Fitting a minibinder to translation machinery-associated protein 22

A surface that mixes oily side chains with charged ones poses a chemical problem: a binder has to displace water from it without stranding polar groups away from their partners. The site considered here, on translation machinery-associated protein 22 from Cryptococcus neoformans var. neoformans serotype D, is such a surface, and the binder is a helical protein of 86 residues. All structures and binding changes below are computational predictions, not experimental observations.

The target sequence: MASAVSGPSTKQVHPFYCAVCSLPTEYCEFGPSVSKCKAWLEEQDKDEYERVWGEGALASRIGTLSLDKQEKLEADAAKLEKKAAKKAEAEAKKKEQTKIIIKRSERTKRKHQTHIQNLELFGVDLKKAAKQFAGKFATGSSVSKTPQGEEEIVIQGDVGDEIVEMIRQQVGALKGVPADQITRVEVKKKKEAEEPAA

The starting binder: PDRESERRARRALRRGDLNQVRIIFHDLVLYYRNEGKSEEEVIRRAERLYRFIHNYLRRNARSEEDEENIRLFRRFYRRVVRHVRQ

The predicted pose of the binder on its target:
């Protein structure tokens, strides 16, 4: 054997644990008793004290604090971008398949309601849109929940055609809504559990 | 160990013992390094515990001293992660 002098055991050696804070001395600066940690280390091992607290070590840490922050921000951003990209891709595919549903129902003879569903999937603030519709059509307009618990806008009157046109014109709260993904539905209570074949 | 470290950290956080919180965090990181986990896995587990601790500190921050403690713990976390990457 070329006589290993001491038989080093690992590639990673922790030089010292601080007796004051019970962490490796490299982490004393983050603790509640920095002055005590510093004094203890200076008495215990002057070389380790200079490595951790010497002017060069402090200057390097102060300079690298900005760099460490930037490195972490970049690493966190990359992970968040990957997760966001996957989520955005899934949402984009769902949006391509999802249609805005404009339902016309007859509440009583000659009194109609218009229901708009799925606007929130396209980023529309439903309360803002409801206010816009109420002002535009001079009628009641509110956000309501369907029996399935999803939100919709309910507008008194038969204003489906006007809503389509507002979407085409990208008016106010309706900006970003795809006008080519609109489906018109008449509410017939008797009949339609089934969808027509595409 | 992740669940146990979280429980221990929560107890230390409730006492305001941030030094114990740092010890718990470092011990978890050391545990996974000694288990031979990849650098990526160690960092992933460290980040999970860090977010738990950070969220607790943020929710309970009332003073400038509390805000400084949040900043110091973040710097501590980054130092530990940087050491893992070396």
């Amino acid at each position: 054997m070329a006589s290993a002098v001491s038989g080093p055991s690992t590639k990673q050696v922790h030089p010292f644990y601080c007796a004051v804070c019970s962490l490796p001395t490299e982490y004393c600066e983050f603790g509640p008793s920095v002055s005590k940690c510093k004094a203890w280390l200076e008495e215990q091992d002057k070389d380790e004290y200079e490595r951790v607290w010497g002017e060069g070590a402090l200057a390097s840490r102060i300079g690298t604090l900005s760099l460490d922050k930037q490195e972490k921000l970049e690493a966190d951003a990359a992970k968040l971008e990957k997760k966001a990209a996957k989520k955005a891709e899934a949402e984009a595919k769902k949006k391509e398949q999802t249609k805005i549903i404009i339902k016309r129902s007859e509440r009583t003879k000659r009194k109609h309601q218009t229901h708009i569903q799925n606007l929130e999937l396209f980023g529309v603030d439903l309360k803002k849109a409801a206010k816009q519709f109420a002002g535009k059509f001079a009628t009641g307009s509110s956000v309501s929940k369907t029996p399935q618990g999803e939100e919709e806008i309910v507008i008194q009157g038969d204003v489906g055609d006007e809503i389509v046109e507002m979407i085409r014109q990208q008016v106010g709260a309706l900006k970003g809504v795809p006008a080519d993904q609109i489906t018109r539905v008449e509410v017939k209570k008797k009949k339609e559990a089934e969808e027509p074949a595409a | 160990p992740d669940r146990e470290s979280e429980r221990r950290a929560r107890r230390a956080l409730r006492r305001g013992d941030l030094n114990q919180v740092r010890i718990i965090f470092h011990d978890l990181v050391l545990y996974y390094r000694n288990e031979g986990k990849s650098e990526e896995e160690v960092i992933r587990r460290a980040e999970r515990l860090y977010r738990f601790i950070h969220n607790y500190l943020r929710r309970n921050a009332r003073s400038e001293e509390d805000e400084e403690n949040i900043r110091l713990f973040r710097r501590f976390y980054r130092r530990v992660v940087r050491h893992v990457r070396q």

At the outset, the binder's second helix lies against a target loop running from Cys21 to Pro24, and its fourth helix covers the target's Tyr27 and Phe30. Each candidate makes substitutions in the working design, the best binder so far, and is compared with it.

The first candidate is N19V, in the second helix. The binder's Asn19 hydrogen bonds to the backbone of target Cys21 and rests against that residue and Pro32. Owing to N19V, the complex is predicted to weaken, so Asn19 stays. The variant cannot be placed on the target with confidence, but a plausible cause is that valine's side chain cannot supply the hydrogen bond.

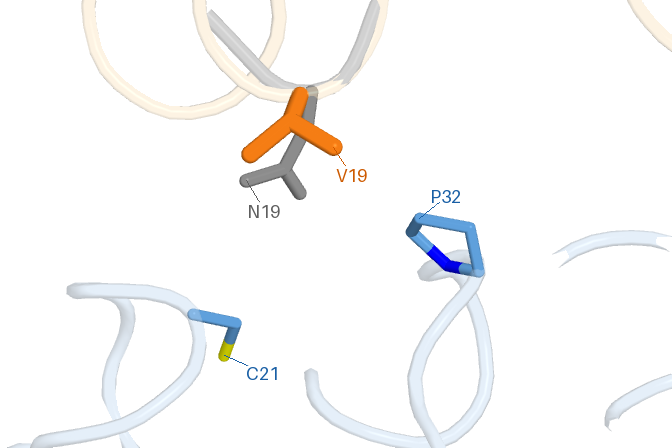
N19V near target Cys21 and Pro32, with the old binder laid onto the new pose, the old side chain gray, the new one orange and target residues blue. Here and below, any dashes link polar atoms that lie close in one sampled model; some don't hold up in repeat predictions, and the text doesn't count them.

One turn along, R22M replaces an arginine that lies against target Leu23 and Phe30 and hydrogen bonds to the Phe30 backbone. If the binder takes on R22M, its engagement with the target is expected to be slightly enhanced, and this becomes the working design. Methionine gives up the hydrogen bond but keeps both nonpolar neighbors, which may suit an uncharged chain. The pose also shifts, pairing binder Arg14 with target Glu120 and binder Asn69 with target Lys87, so the benefit need not be local.

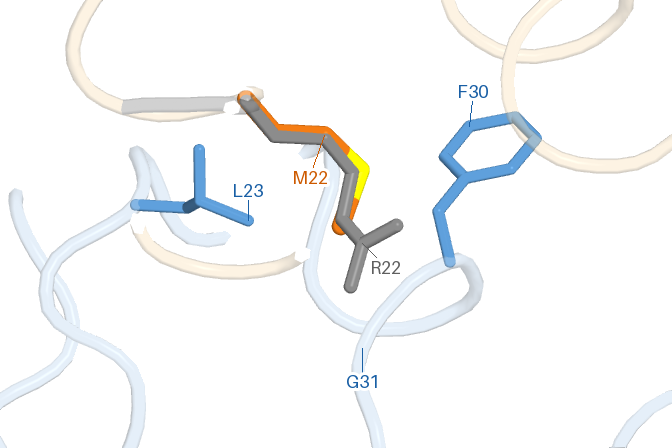
R22M beside target Leu23, Phe30 and Gly31, with the old binder laid onto the new pose.

The next candidate combines the reversal M22R with N69Q, changing the methionine on target Leu23 and Phe30 and the asparagine bonded to target Lys87. With both in place, the binder roughly matches the working design in predicted binding, and neither is kept. Arg22 recovers its backbone hydrogen bond, Gln69 finds no steady partner, and the pose moves again. Gains and losses may simply cancel.

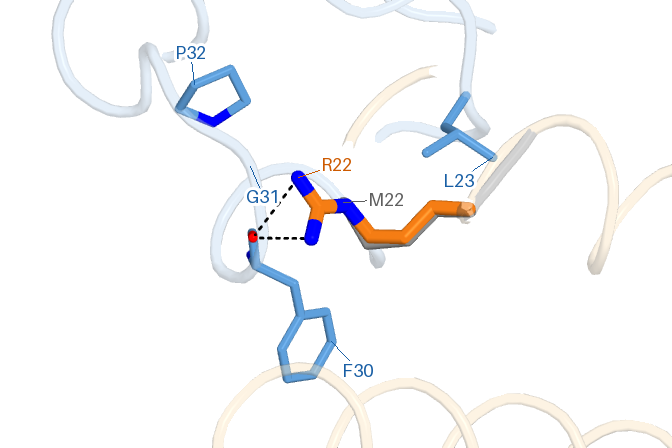
M22R beside target Leu23, Phe30, Gly31 and Pro32, with the old binder superimposed.

L30N and H83F come together. Binder Leu30 touches target Val13 and Pro15, while binder His83 sits against target Glu26 and Tyr27 and hydrogen bonds to the tyrosine. The complex bearing this pair is predicted to be far looser than with the working design, and both are dropped. No reliable pose emerges. A polar amide facing nonpolar residues could be costly, as could losing the histidine's hydrogen bond, but the two effects cannot be separated.

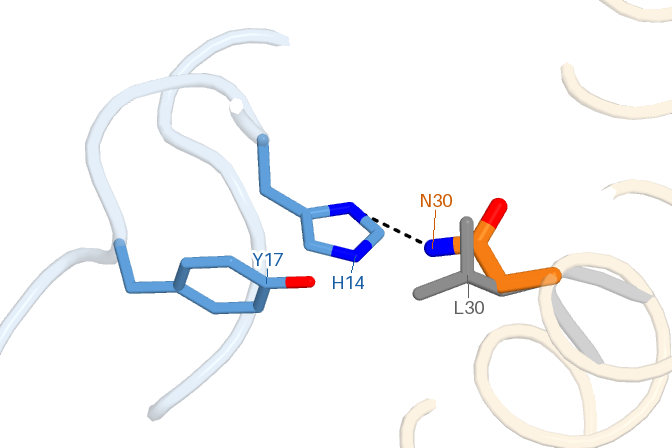
L30N with target His14 and Tyr17, with the old binder superimposed.

H26V changes a second-helix histidine that rests on target Pro24 and Tyr27. After H26V, the binder is expected to show about the same affinity as the working design, which keeps His26. Valine touches the same two residues despite a shift in pose, suggesting that this contact does not need the histidine's polar ring.

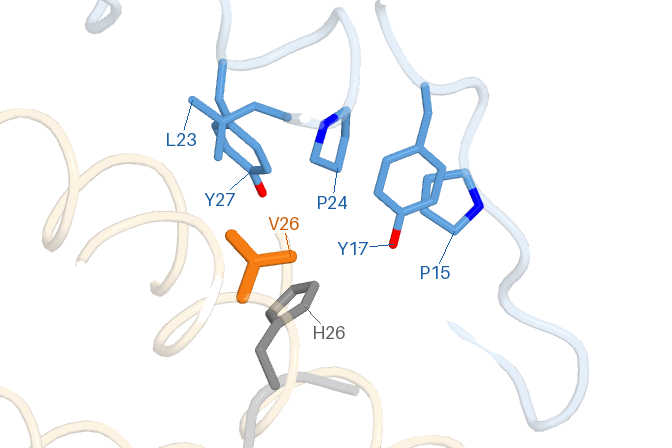
H26V among target Pro15, Tyr17, Leu23, Pro24 and Tyr27.

H54Y, in the third helix, and R78M, in the fourth, replace residues with no steady target contact. In the prediction, this variant looks like a better binder than the working design, and both substitutions are carried forward. Tyr54 now meets target Glu81, and Met78 lies along target Leu73, Glu74 and Ala77. As the pose adjusts, binder Glu47 reaches target Leu80 and binder Tyr50 hydrogen bonds to target Glu81. The gain probably comes from broader coverage of this target helix, where even the glutamates offer hydrocarbon stems to lean on, though neither substitution can be credited alone.

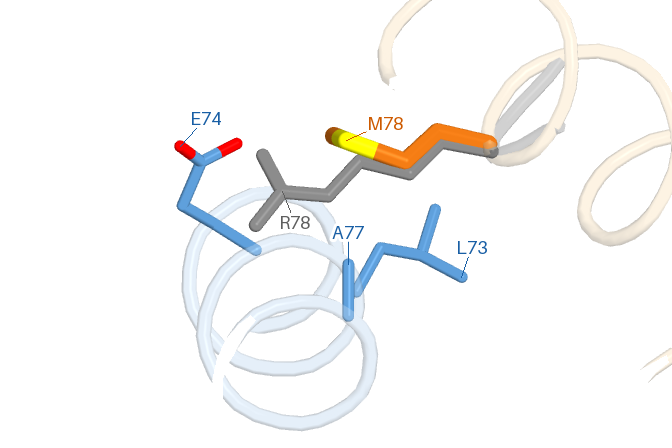
R78M beside target Leu73, Glu74 and Ala77, with the old binder laid onto the new pose.

H26V returns with L30V, shortening the side chains that touch target Pro24 and Tyr27, and Val13 and Pro15, respectively. With these substitutions, the modelled complex stays about as strong as before, and neither is adopted. Val26 holds its neighbors, while Val30 only grazes target Val13, Pro15 and Tyr17. Close packing at binder position 30 appears dispensable.

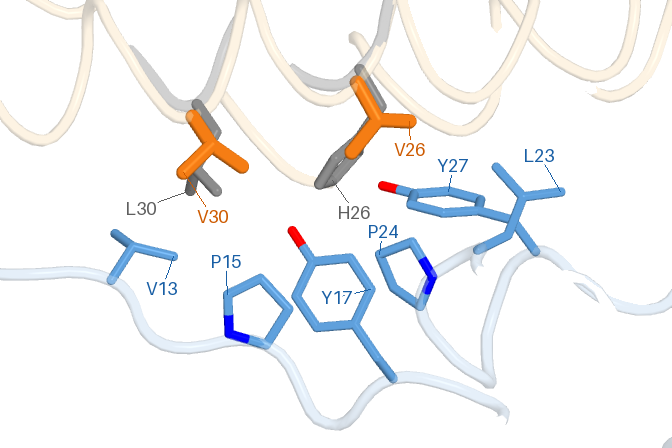
H26V and L30V facing target Val13, Pro15, Pro24 and Tyr27.

I23V trims one carbon from the isoleucine against target Ser22 and Leu23. If the binder takes on I23V, its predicted engagement is preserved, and Ile23 remains. Valine reaches both residues, presumably because it retains the same branched, nonpolar character.

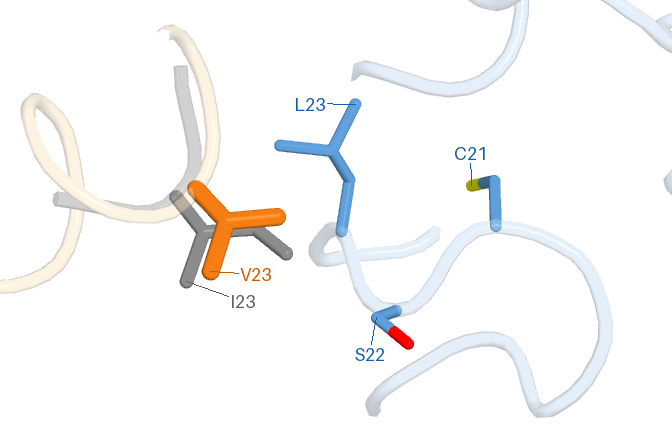
I23V beside target Cys21, Ser22 and Leu23.

M22L puts a branched chain in place of the methionine on target Leu23 and Phe30. With M22L in place, the binder is computed to match the working design, so Met22 stays. Leucine covers the same pair, which suggests that the patch is not particular about shape.

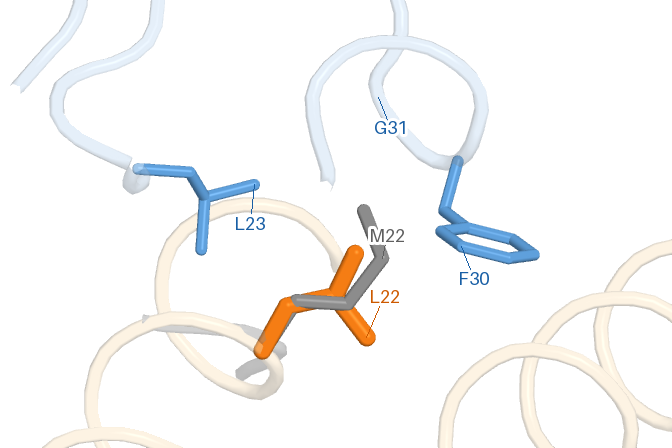
M22L beside target Leu23, Phe30 and Gly31.

M22W and L30M alter that same methionine and the leucine on target Val13 and Pro15. The resulting complex is predicted to be about as tight as with the working design, and the pair is set aside. Trp22 covers target Leu23 and Phe30 and hydrogen bonds to the Phe30 backbone, while Met30 only brushes the leucine's former partners. There seems to be room for a large ring at binder position 22, with no evident reward in this pairing.

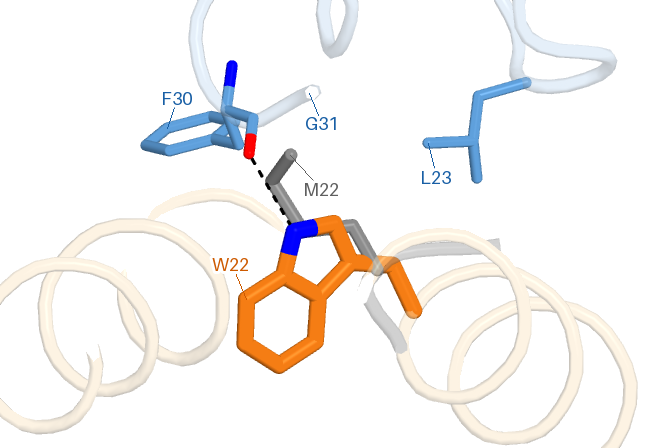
M22W beside target Leu23, Phe30 and Gly31.

E39L and R82L each exchange a charge for leucine. Binder Glu39 has no steady target contact, and binder Arg82, in the fourth helix, currently leans on target Leu65. After these substitutions, the binder shows a slight gain in predicted affinity and becomes the working design. Leu39 still has no partner, whereas Leu82 touches both Leu65 and Leu73 of the target. That small cluster of leucines is the more plausible source of the gain.

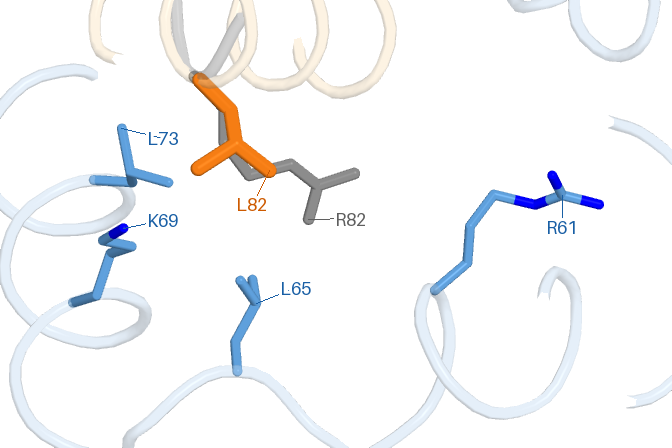
R82L among target Arg61, Leu65, Lys69 and Leu73.

L30V now appears alone, shortening the leucine on target Val13 and Pro15. As modelled, the variant looks like neither a better nor a worse binder than the working design, which retains Leu30. Valine again makes only glancing contact, supporting the idea that this position tolerates a smaller nonpolar residue.

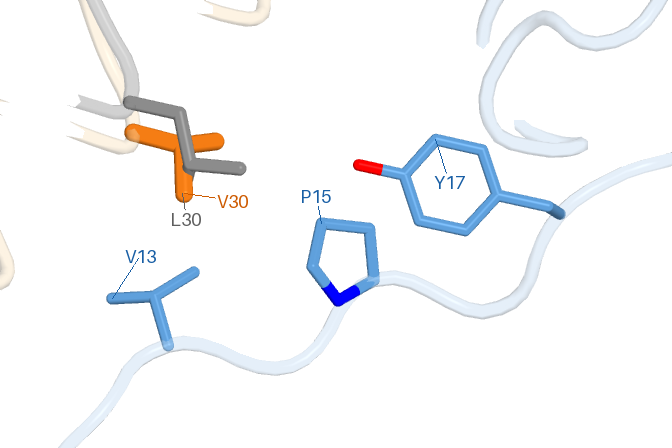
L30V facing target Val13, Pro15 and Tyr17.

E35R reverses the charge of a second-helix residue with no steady target contact. The complex is expected to hold as before, and Glu35 stays. Arg35 hydrogen bonds to target Ser9, but through its own backbone, so the new charge probably contributes little.

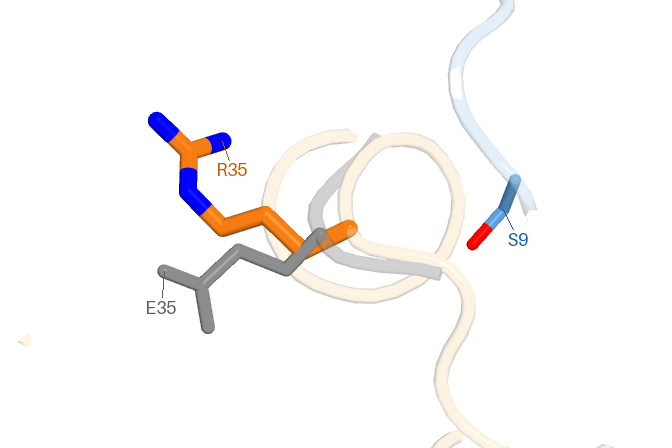
E35R near target Ser9.

L82R restores arginine where leucine touches target Leu65 and Leu73. If the binder takes on L82R, its engagement is predicted to be impaired, so Leu82 is kept. The arginine scarcely reaches target Ser60 and Leu65 and loses Leu73. Because binder Leu39 is still present, this candidate isolates position 82, where leucine probably helps by covering nonpolar surface that this arginine leaves with little in return.

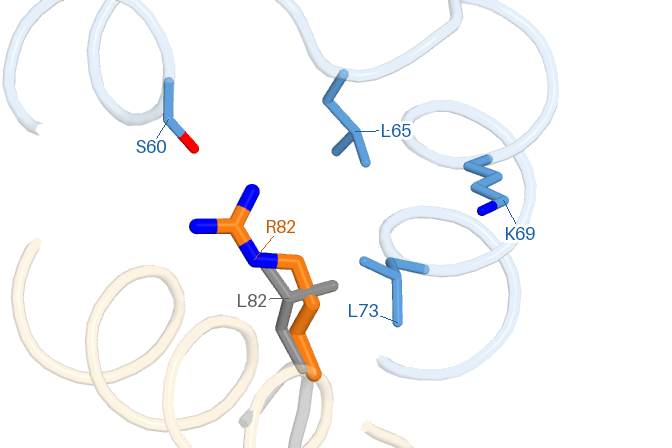
L82R among target Ser60, Leu65, Lys69 and Leu73.

Another candidate pairs L82R with H26V, changing that same leucine and the histidine on target Pro24 and Tyr27. With both in place, the binder is predicted to match the working design, and neither is retained. Val26 keeps its usual contacts, and this time Arg82 hydrogen bonds to the backbone of target Ser60. That bond, along with new ones from the backbone of binder Arg33 and Asn34 to target Thr10, may offset the lost packing. The cost of arginine here seems to depend on context.

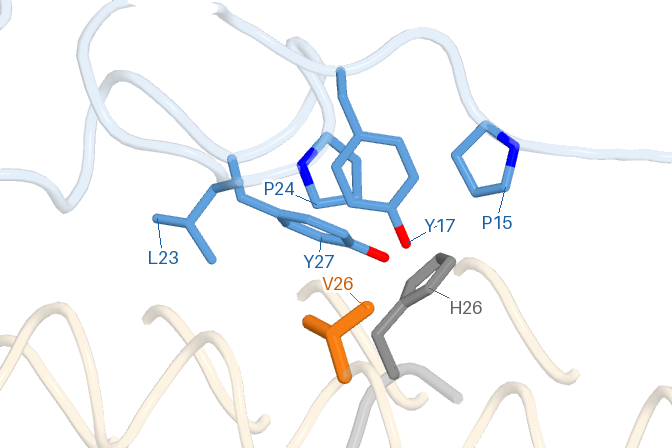
H26V among target Pro15, Tyr17, Leu23, Pro24 and Tyr27.

H26V is also tried with E47K. The histidine touches target Pro24 and Tyr27, and the third-helix glutamate rests on target Leu80. The computed complex is essentially no different in strength, leaving the working design unchanged. Both new residues keep the old contacts. Lysine and glutamate each have a hydrocarbon stem, which may matter more than charge against a leucine.

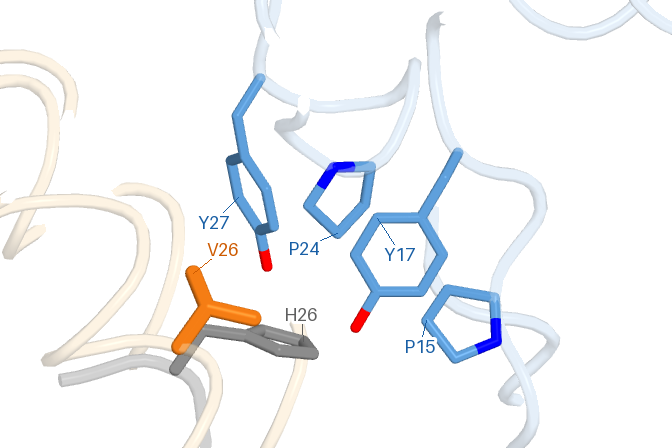
H26V near target Pro15, Tyr17, Pro24 and Tyr27.

I23Y and R74Y introduce two tyrosines. Binder Ile23 sits on target Ser22 and Leu23. Binder Arg74 forms salt bridges with target Glu74 and Glu81, hydrogen bonds to the Glu74 backbone and touches Ala77. After these substitutions, the binder shows a loss in predicted affinity, and both are rejected. Tyr23 meets target Tyr17 instead of the isoleucine's partners, Tyr74 keeps only target Ala77, and binder Tyr50 loses its hold on target Glu81. Lost charge pairing, excess bulk against the loop, or both could be responsible.

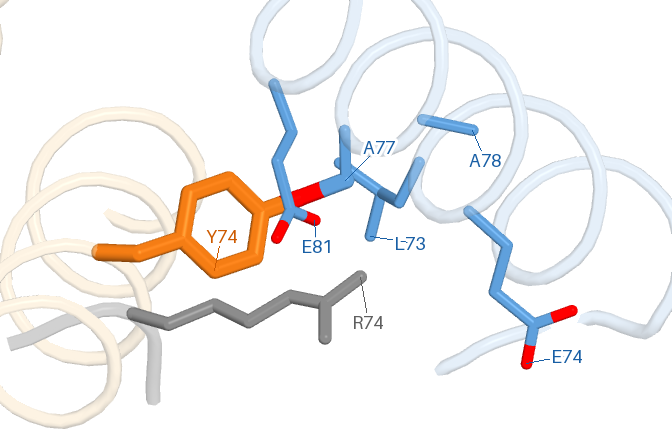
R74Y among target Leu73, Glu74, Ala77, Ala78 and Glu81.

The best design overall carries R22M, E39L, H54Y, R78M and R82L. It is predicted to bind far better than the starting binder, with moderate confidence in the modelled interface.

Its sequence: PDRESERRARRALRRGDLNQVMIIFHDLVLYYRNEGKSLEEVIRRAERLYRFIYNYLRRNARSEEDEENIRLFRRFYMRVVLHVRQ

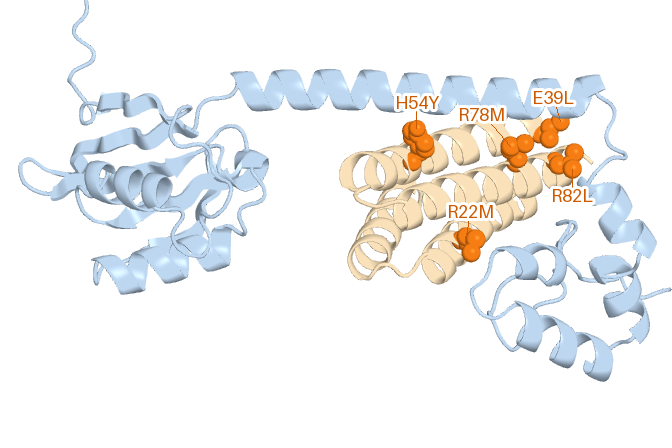
The whole final complex, with the target pale blue, the binder pale orange and the side chains that differ from the start as orange spheres.

The predictions favor a binder that covers both the target region around Leu23, Tyr27 and Phe30 and the helical stretch from Leu73 to Ala84. In the first region, they favor asparagine at binder position 19, bonded to the target's Cys21 backbone, and a compact nonpolar residue at 23. Methionine or leucine serves at 22, histidine or valine at 26, and leucine or valine at 30. Binder Phe76, Arg79, Val80 and His83 surround the target's aromatic rings, with Arg79 also pairing with target Glu29, although none of these four is varied alone.

Along the target helix, the predictions favor binder Tyr54 and Met78 as a pair, and leucine at 82 against target Leu65 and Leu73. The favored design also answers the target's glutamates with a positive charge at binder position 74 and a hydrogen bond from binder Tyr50. The changes to avoid are valine at 19, arginine alone at 82, and the combinations L30N with H83F and I23Y with R74Y. Overall, the predictions favor extending nonpolar contact while keeping the polar partners of target Cys21, Tyr27, Glu74 and Glu81 in place.